The target is the archaeal protein eL20, a component of the large ribosomal subunit. The site engaged here by a nanobody spans several strands and nearby loops and helices, mixing hydrophobic patches with acidic side chains.

Target sequence: MKAFEVSGQFIESHRKWQPFALEVAAADESAAKEKTLALMGSRHKVKRKNIQIVVVKSLRVEEVTDHAVRHMLEAKK

Starting nanobody: QVQLQESGGGLVQAGGSLRLSCAASGSTRSFYWEGWYRQAPGKEREFVAAIARHGTTLYADSVKGRFTISRDNAKNTVYLQMNSLKPEDTAVYYCAVSLSPFSFHNYWGQGTQVTVSS

Backbone model:
Amino acid sequence: MKAFEVSGQFIESHRKWQPFALEVAAADESAAKEKTLALMGSRHKVKRKNIQIVVVKSLRVEEVTDHAVRHMLEAKK
Amino acid sequence: QVQLQESGGGLVQAGGSLRLSCAASGSTRSFYWEGWYRQAPGKEREFVAAIARHGTTLYADSVKGRFTISRDNAKNTVYLQMNSLKPEDTAVYYCAVSLSPFSFHNYWGQGTQVTVSS
């Protein structure tokens, strides 16, 4: 389980493109992308066609600031 | 509470450059992203540029290659270097920061006017 920052742009409810950036725990970059798309769809009702992932950046565990993500990484070795 | 103070706006001729600054105070947390929006008269506020917590930069298509966003973490300040300015860039520029991964809970500055004359 590795840490990533996934960032890009999305369209929210009649708005033009908006930025997003989040930290995720995933096995690899492909899984990080899919987790991001799933989170945006399930929690924020943003369809995949309205999401553009621009960068997936690998993070060291000590760089992670999201408490839930850091906890998941430290607990699941 | 986050307070944002913008500076660096003004009047400039087309082809010219300006550098906007946004100093943040109040919060001790790093933001998920920090950036700039703009609003021209009679138009909706639109995204311009952002820098994510871990350094990735994002740009609207209309400013790519002309604008550069950067951050000085020691000063808690974000900059927008605007080069090759066009009259279409005329707008009030707002600094924005977010304590959430998405743009749902943004804090905003008061705005600074940028006017590009032909």

Residues are numbered sequentially along each chain, without an antibody numbering scheme. All structures and binding effects below are computed estimates that only experiments could confirm. Each mutant was built on, and compared with, the best design up to that point, called the working design.

## Mutant 1: E34M

Replacing Glu34 in CDR1 with methionine had a strongly negative predicted effect. Neither side chain made steady contact with the target, yet the binder's Tyr32, His54 and Phe102 all lost interactions. Glu34 may support the binding loops indirectly.

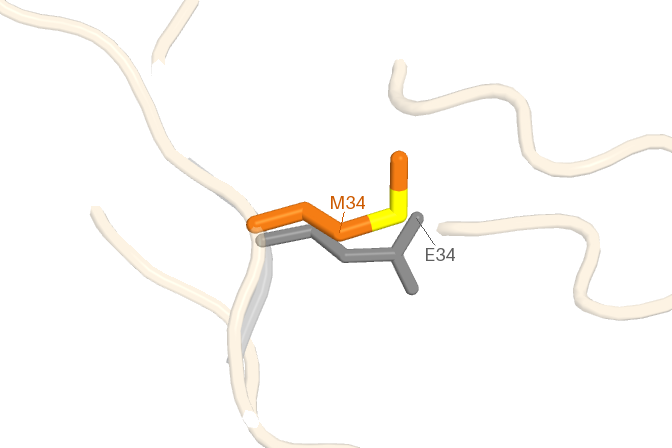
E34M, with the old side chain in gray and the new in orange; target residues, blue in close-ups, are too distant to appear. Each close-up shows one of several predicted models, with close polar atoms joined by dashes; only those that persist from model to model count as bonds in the text.

## Mutant 2: Y32H

Y32H in CDR1 gave a poorer predicted binder. Tyrosine had hydrogen-bonded to the target's Asp66, whereas histidine only grazed Ala21, probably lacking the reach to keep that bond.

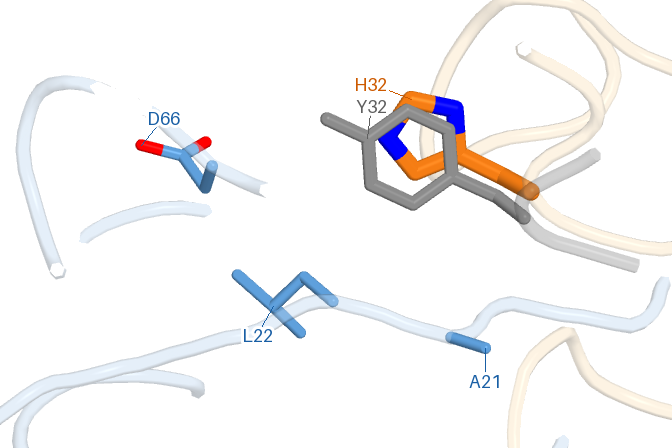
Y32H beside target Ala21, Leu22 and Asp66.

## Mutant 3: S30Y

The predicted effect of S30Y was about neutral, and the replacement was not kept. This CDR1 position made no lasting target contact with either residue. The binder's Arg53 lost its salt bridge to target Glu23, at no evident net cost.

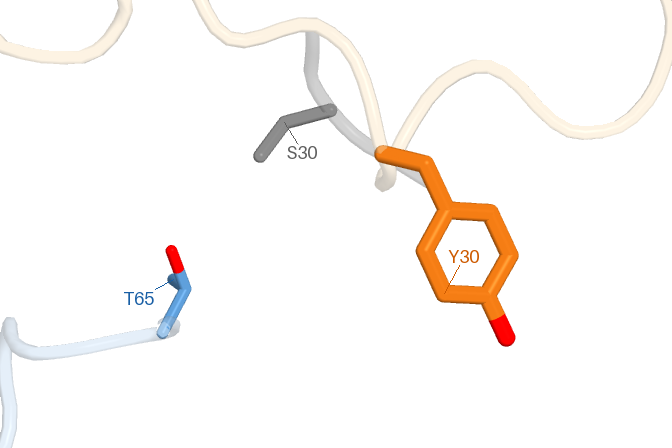
S30Y near target Thr65.

## Mutant 4: A50R

A50R in CDR2 produced a much poorer predicted binder. Arginine kept alanine's contact with target Pro19 and added hydrogen bonds to Ser7 and the Phe20 backbone. However, the binder's Phe102 lost contact with target Phe10 and Phe20, suggesting that the extra bulk disturbed the neighboring hydrophobic fit.

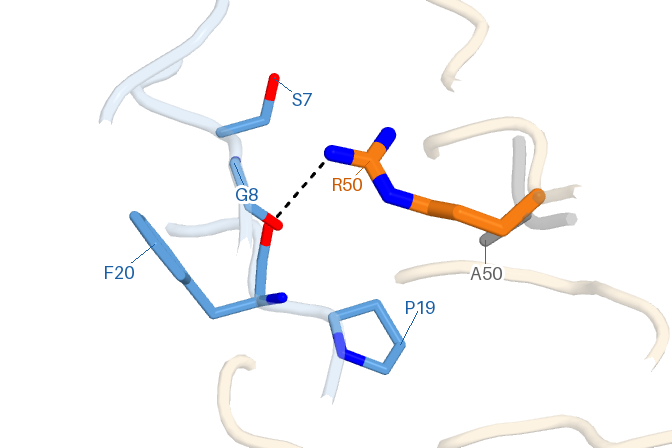
A50R among target Ser7, Gly8, Pro19 and Phe20.

## Mutant 5: R53E

Reversing a CDR2 charge with R53E had a negative predicted effect. Both residues hydrogen-bonded to target Thr65, but arginine's salt bridge with Glu23 gave way to an acid sitting close to Glu5 and Glu23. Repulsion was a likely cause, and the binder's Phe102 also lost aromatic contacts.

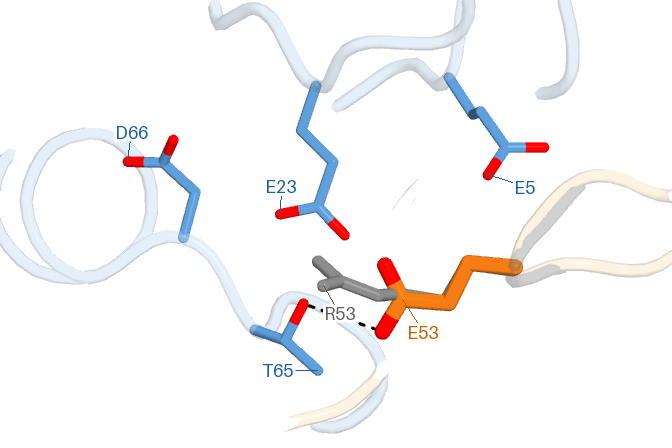
R53E facing target Glu5, Glu23, Thr65 and Asp66.

## Mutant 6: P101L

With P101L in CDR3, the nanobody became a poorer predicted binder. Leucine still lay against target Leu22, but the main-chain hydrogen bond with Ala21 disappeared, and the binder's Phe102 shifted from target Phe10, Phe20 and Met40 toward Arg43. Proline's rigidity probably held the loop in register.

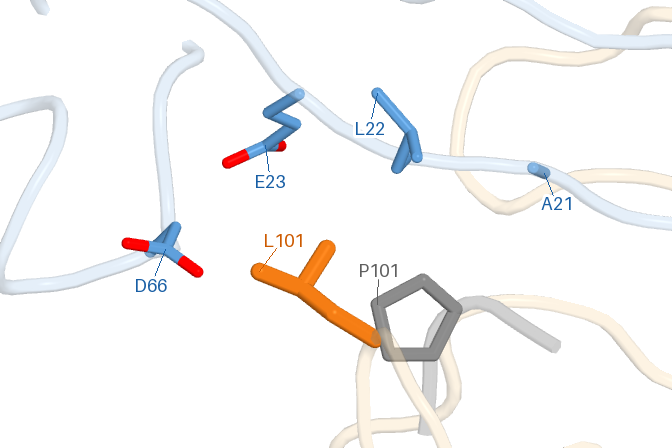
P101L alongside target Ala21, Leu22 and Glu23.

## Mutant 7: H54R

The predicted effect of H54R in CDR2 was strongly negative. Histidine had nestled among target Glu5, Lys57, Leu59 and Glu63, hydrogen-bonding to Glu23 through its ring and to Glu5 and Lys57 through its backbone. Arginine formed a salt bridge with Glu23, but lost the bond to Glu5 and the packing against Lys57 and Leu59. The binder's Arg53 also lost its own bridge to Glu23. Complementary charge apparently could not make up for fit.

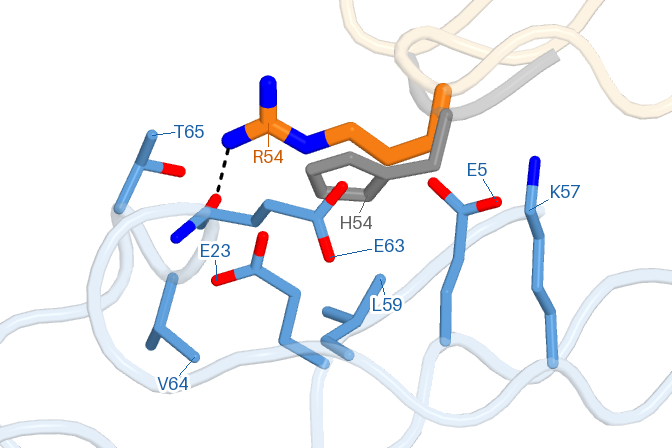
H54R surrounded by target Glu5, Glu23, Lys57, Leu59 and Glu63.

## Mutant 8: H54L

H54L made a far poorer predicted binder. Leucine preserved histidine's packing but lost the hydrogen bonds to target Glu23 and Glu5. Taken with the arginine result, this suggested a pocket that needed both compact shape and polarity.

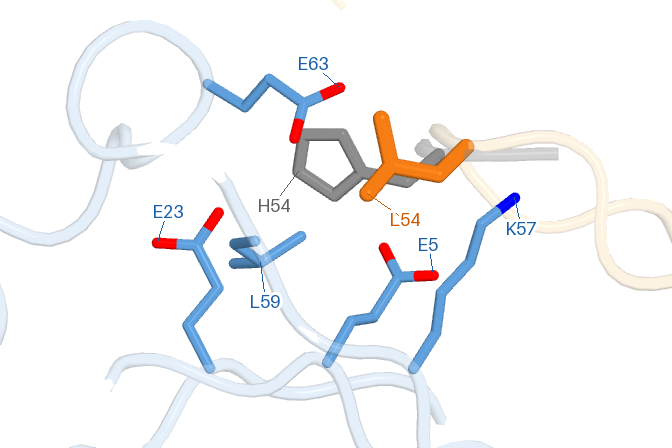
H54L among target Glu5, Glu23, Lys57, Leu59 and Glu63.

## Mutant 9: F104Y

F104Y in CDR3 had a positive predicted effect and entered the working design. Phenylalanine had rested against target Phe10, Glu12 and His44. Tyrosine gave up Phe10, kept the others and hydrogen-bonded to Glu12. Its hydroxyl probably helped by offering the carboxylate a polar partner.

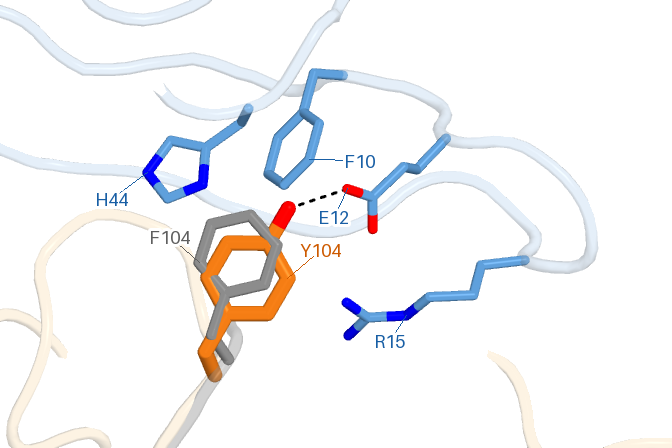
F104Y next to target Phe10, Glu12, Arg15 and His44.

## Mutant 10: S103T

Adding a methyl group in CDR3 through S103T gave a much poorer predicted binder. Serine had hydrogen-bonded to the backbone of target Pro19, while threonine merely pressed against Gln18 and Pro19. Branching may have kept the hydroxyl from a suitable angle.

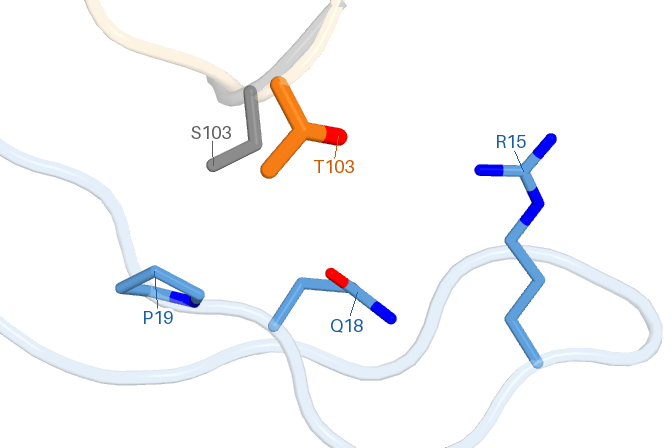
S103T near target Arg15, Gln18 and Pro19.

## Mutant 11: L58Y and Y104W

Together, L58Y and Y104W had a large negative predicted effect. In CDR2, Tyr58 kept leucine's contacts with target Ser7, Gly8 and Val54 and added hydrogen bonds, but the binder's adjacent Tyr59 lost its backbone bond to target Gln9. Meanwhile, Trp104 lacked tyrosine's hydrogen bond to target Glu12. Either larger ring could have been responsible.

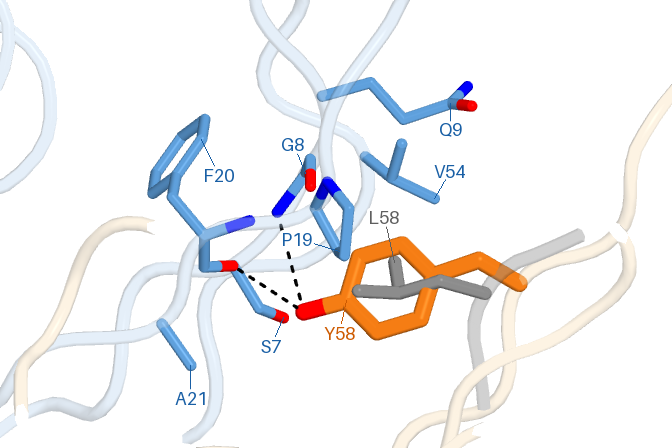
L58Y with target Ser7, Gly8, Gln9, Phe20 and Val54.

## Mutant 12: T56S

T56S in CDR2 yielded a better predicted binder and was carried forward with Tyr104. Serine touched target Val55 just as threonine had. Elsewhere, the binder's Trp33 gained contact with target Phe20, and the backbone of binder Arg53 bonded to target Glu5. Removing the methyl may have let the loop settle more closely.

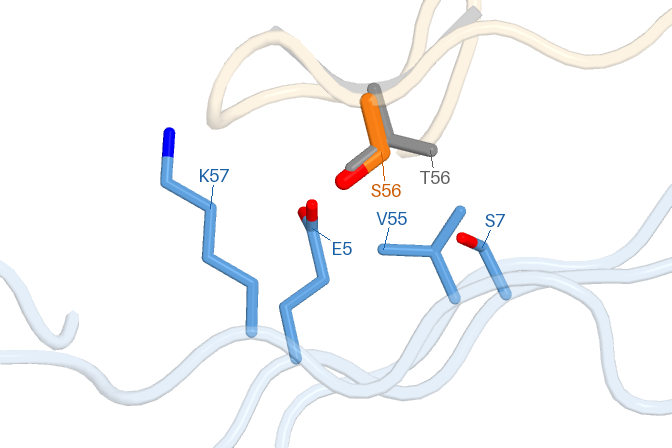
T56S beside target Glu5, Ser7, Val55 and Lys57.

## Mutant 13: S103P

For S103P, the predicted effect was negative. Proline contacted target Phe10 and Gln18 but had no hydroxyl to bond with the Pro19 backbone. The binder's Trp33, Tyr37 and Ala50 also lost packing along that stretch, consistent with serine acting as an anchor.

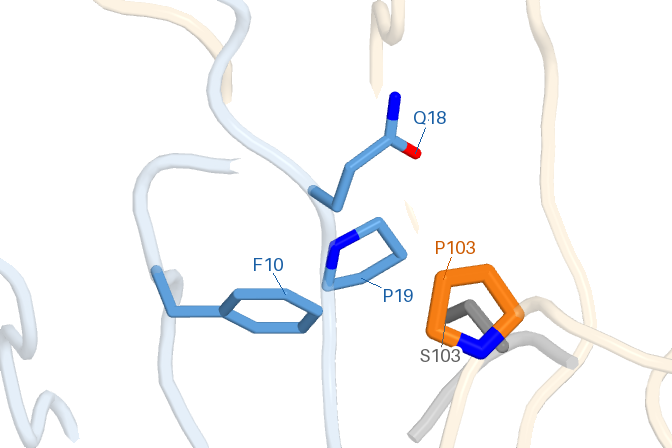
S103P against target Phe10, Gln18 and Pro19.

## Mutant 14: Y32K and Y104F

Combining Y32K with the reversion Y104F produced a far poorer predicted binder. Lys32, like the tyrosine in this working design, only skimmed the target. Phe104 kept target His44 but lost Glu12, and the binder's Arg53 lost its polar links to target Glu5, Glu23 and Thr65. The reversion plausibly contributed, given mutant 9, but the shares could not be separated.

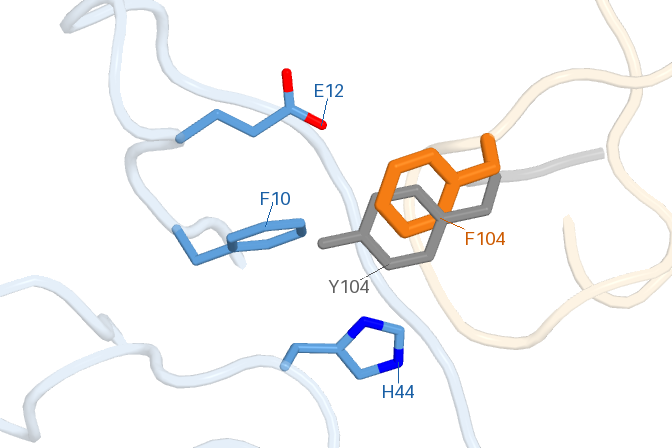
Y104F near target Phe10, Glu12 and His44.

## Mutant 15: S103L

S103L had a strongly negative predicted effect. Leucine exchanged the hydrogen bond to the target's Pro19 backbone for contact with His44, and the binder's Phe102 came away from target Phe20. Every substitute for Ser103 had lost that bond, pointing to a need for a small, unbranched donor.

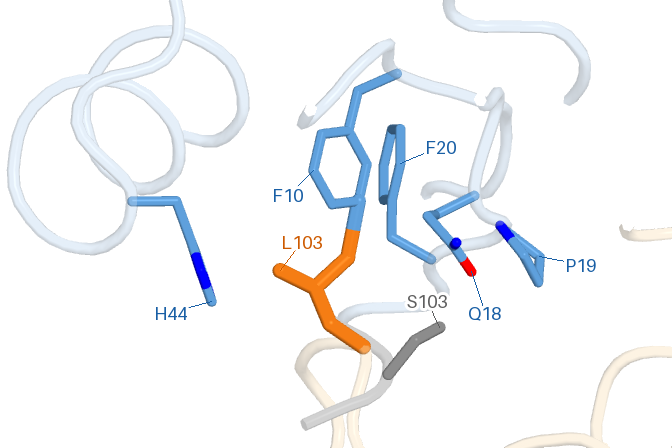
S103L among target Phe10, Gln18, Pro19, Phe20 and His44.

## Mutant 16: Y32H and Y104W

The pair Y32H and Y104W gave a poorer predicted binder. His32 only brushed target Ala21. Trp104 hydrogen-bonded to target Glu12 this time, but lost tyrosine's packing against Glu12 and His44. Since Y32H had been unfavorable alone, tryptophan's role remained uncertain.

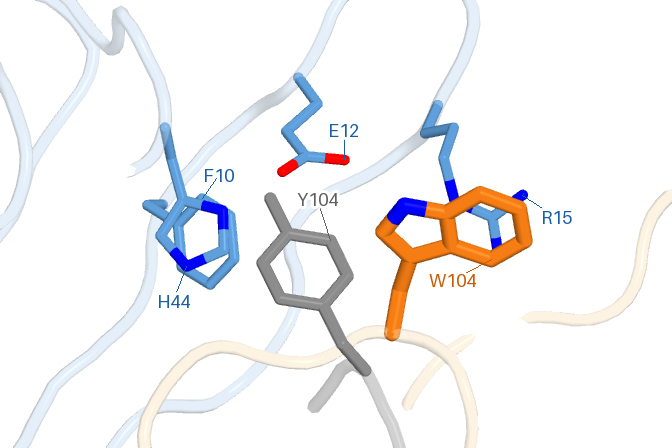
Y104W beside target Phe10, Glu12, Arg15 and His44.

## Mutant 17: W33V

Shrinking a CDR1 side chain with W33V had a large negative predicted effect. Valine still touched target Pro19 and Phe20 and added Ala21, so its own contacts did not explain the result. The indole may have braced its neighbors, since binder Tyr37 lost packing with target Gln18 and binder Arg53 lost its bridge to target Glu23.

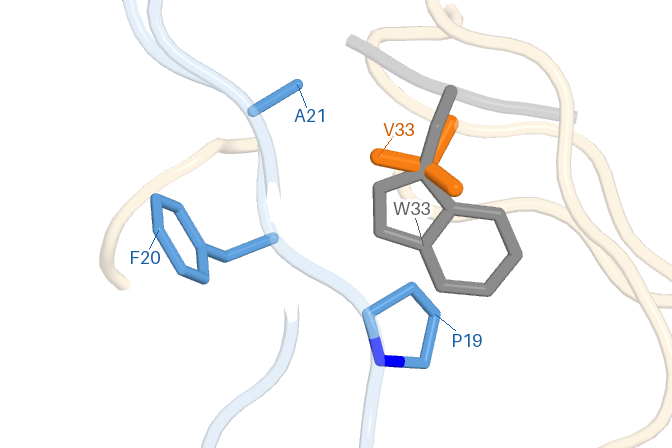
W33V facing target Pro19, Phe20 and Ala21.

## Mutant 18: A52T and Y104H

A52T with Y104H made a better predicted binder, and both were kept. In CDR2, alanine had hardly reached the target, whereas threonine hydrogen-bonded to Glu5 and fitted against Glu5 and Ala21. His104 retained the hydrogen bond and packing with target Glu12 but let go of His44. Threonine's new contacts offered a plausible explanation, though neither replacement was tested alone.

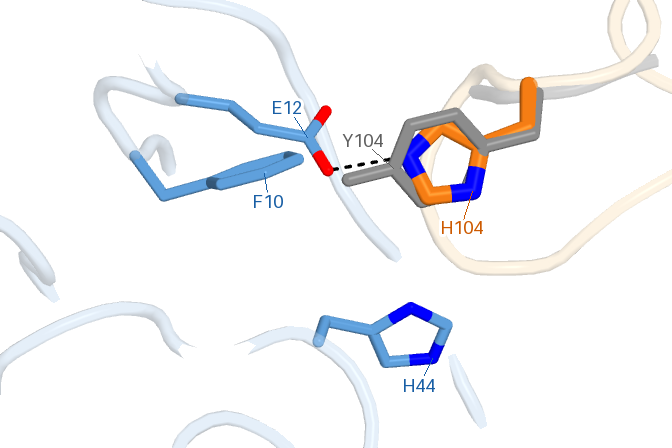
Y104H next to target Phe10, Glu12 and His44.

## What the predictions favor

Mutant 18 was the best design overall. Carrying A52T, T56S and F104H relative to the start, it was a far better predicted binder, with a confidently modelled interface.

Final nanobody: QVQLQESGGGLVQAGGSLRLSCAASGSTRSFYWEGWYRQAPGKEREFVAAITRHGSTLYADSVKGRFTISRDNAKNTVYLQMNSLKPEDTAVYYCAVSLSPFSHHNYWGQGTQVTVSS

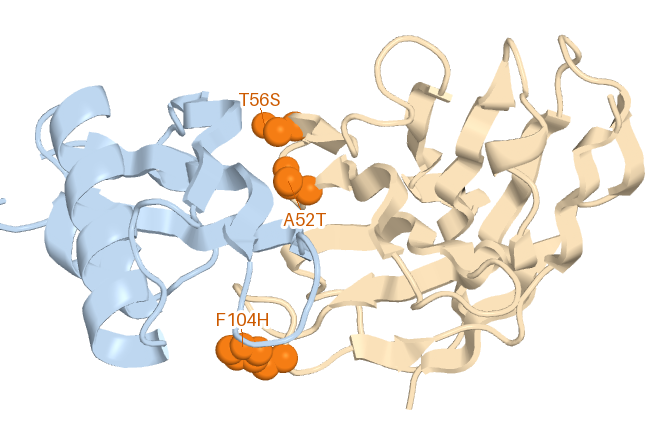
The final complex, with the target pale blue, the binder pale orange and the changed side chains as orange spheres.

The predictions favored a hydrophobic core, with binder Phe102 against target Phe10, Phe20, Leu22, Leu39, Met40 and His44, and bulky Trp33 over target Pro19. Binder Pro101 and small, polar Ser103 secured the target backbone at Ala21 and Pro19. Binder Tyr37, Phe47, Leu58 and Tyr59 extended the interface along the strands.

The target's acidic residues were best met by well-fitting hydrogen-bond donors: binder Thr52 for Glu5, His54 for Glu23, and histidine or tyrosine at 104 for Glu12. The models also preferred binder Arg53 beside target Thr65 and a small serine at 56 beside target Val55.

Changes to avoid in the binder included an acid at 53, a long side chain at 50, a much smaller one at 33, and the loss of Tyr32, Glu34, His54, Pro101 or Ser103. New hydrogen bonds or salt bridges did not bring a predicted gain when they came at the expense of the surrounding fit.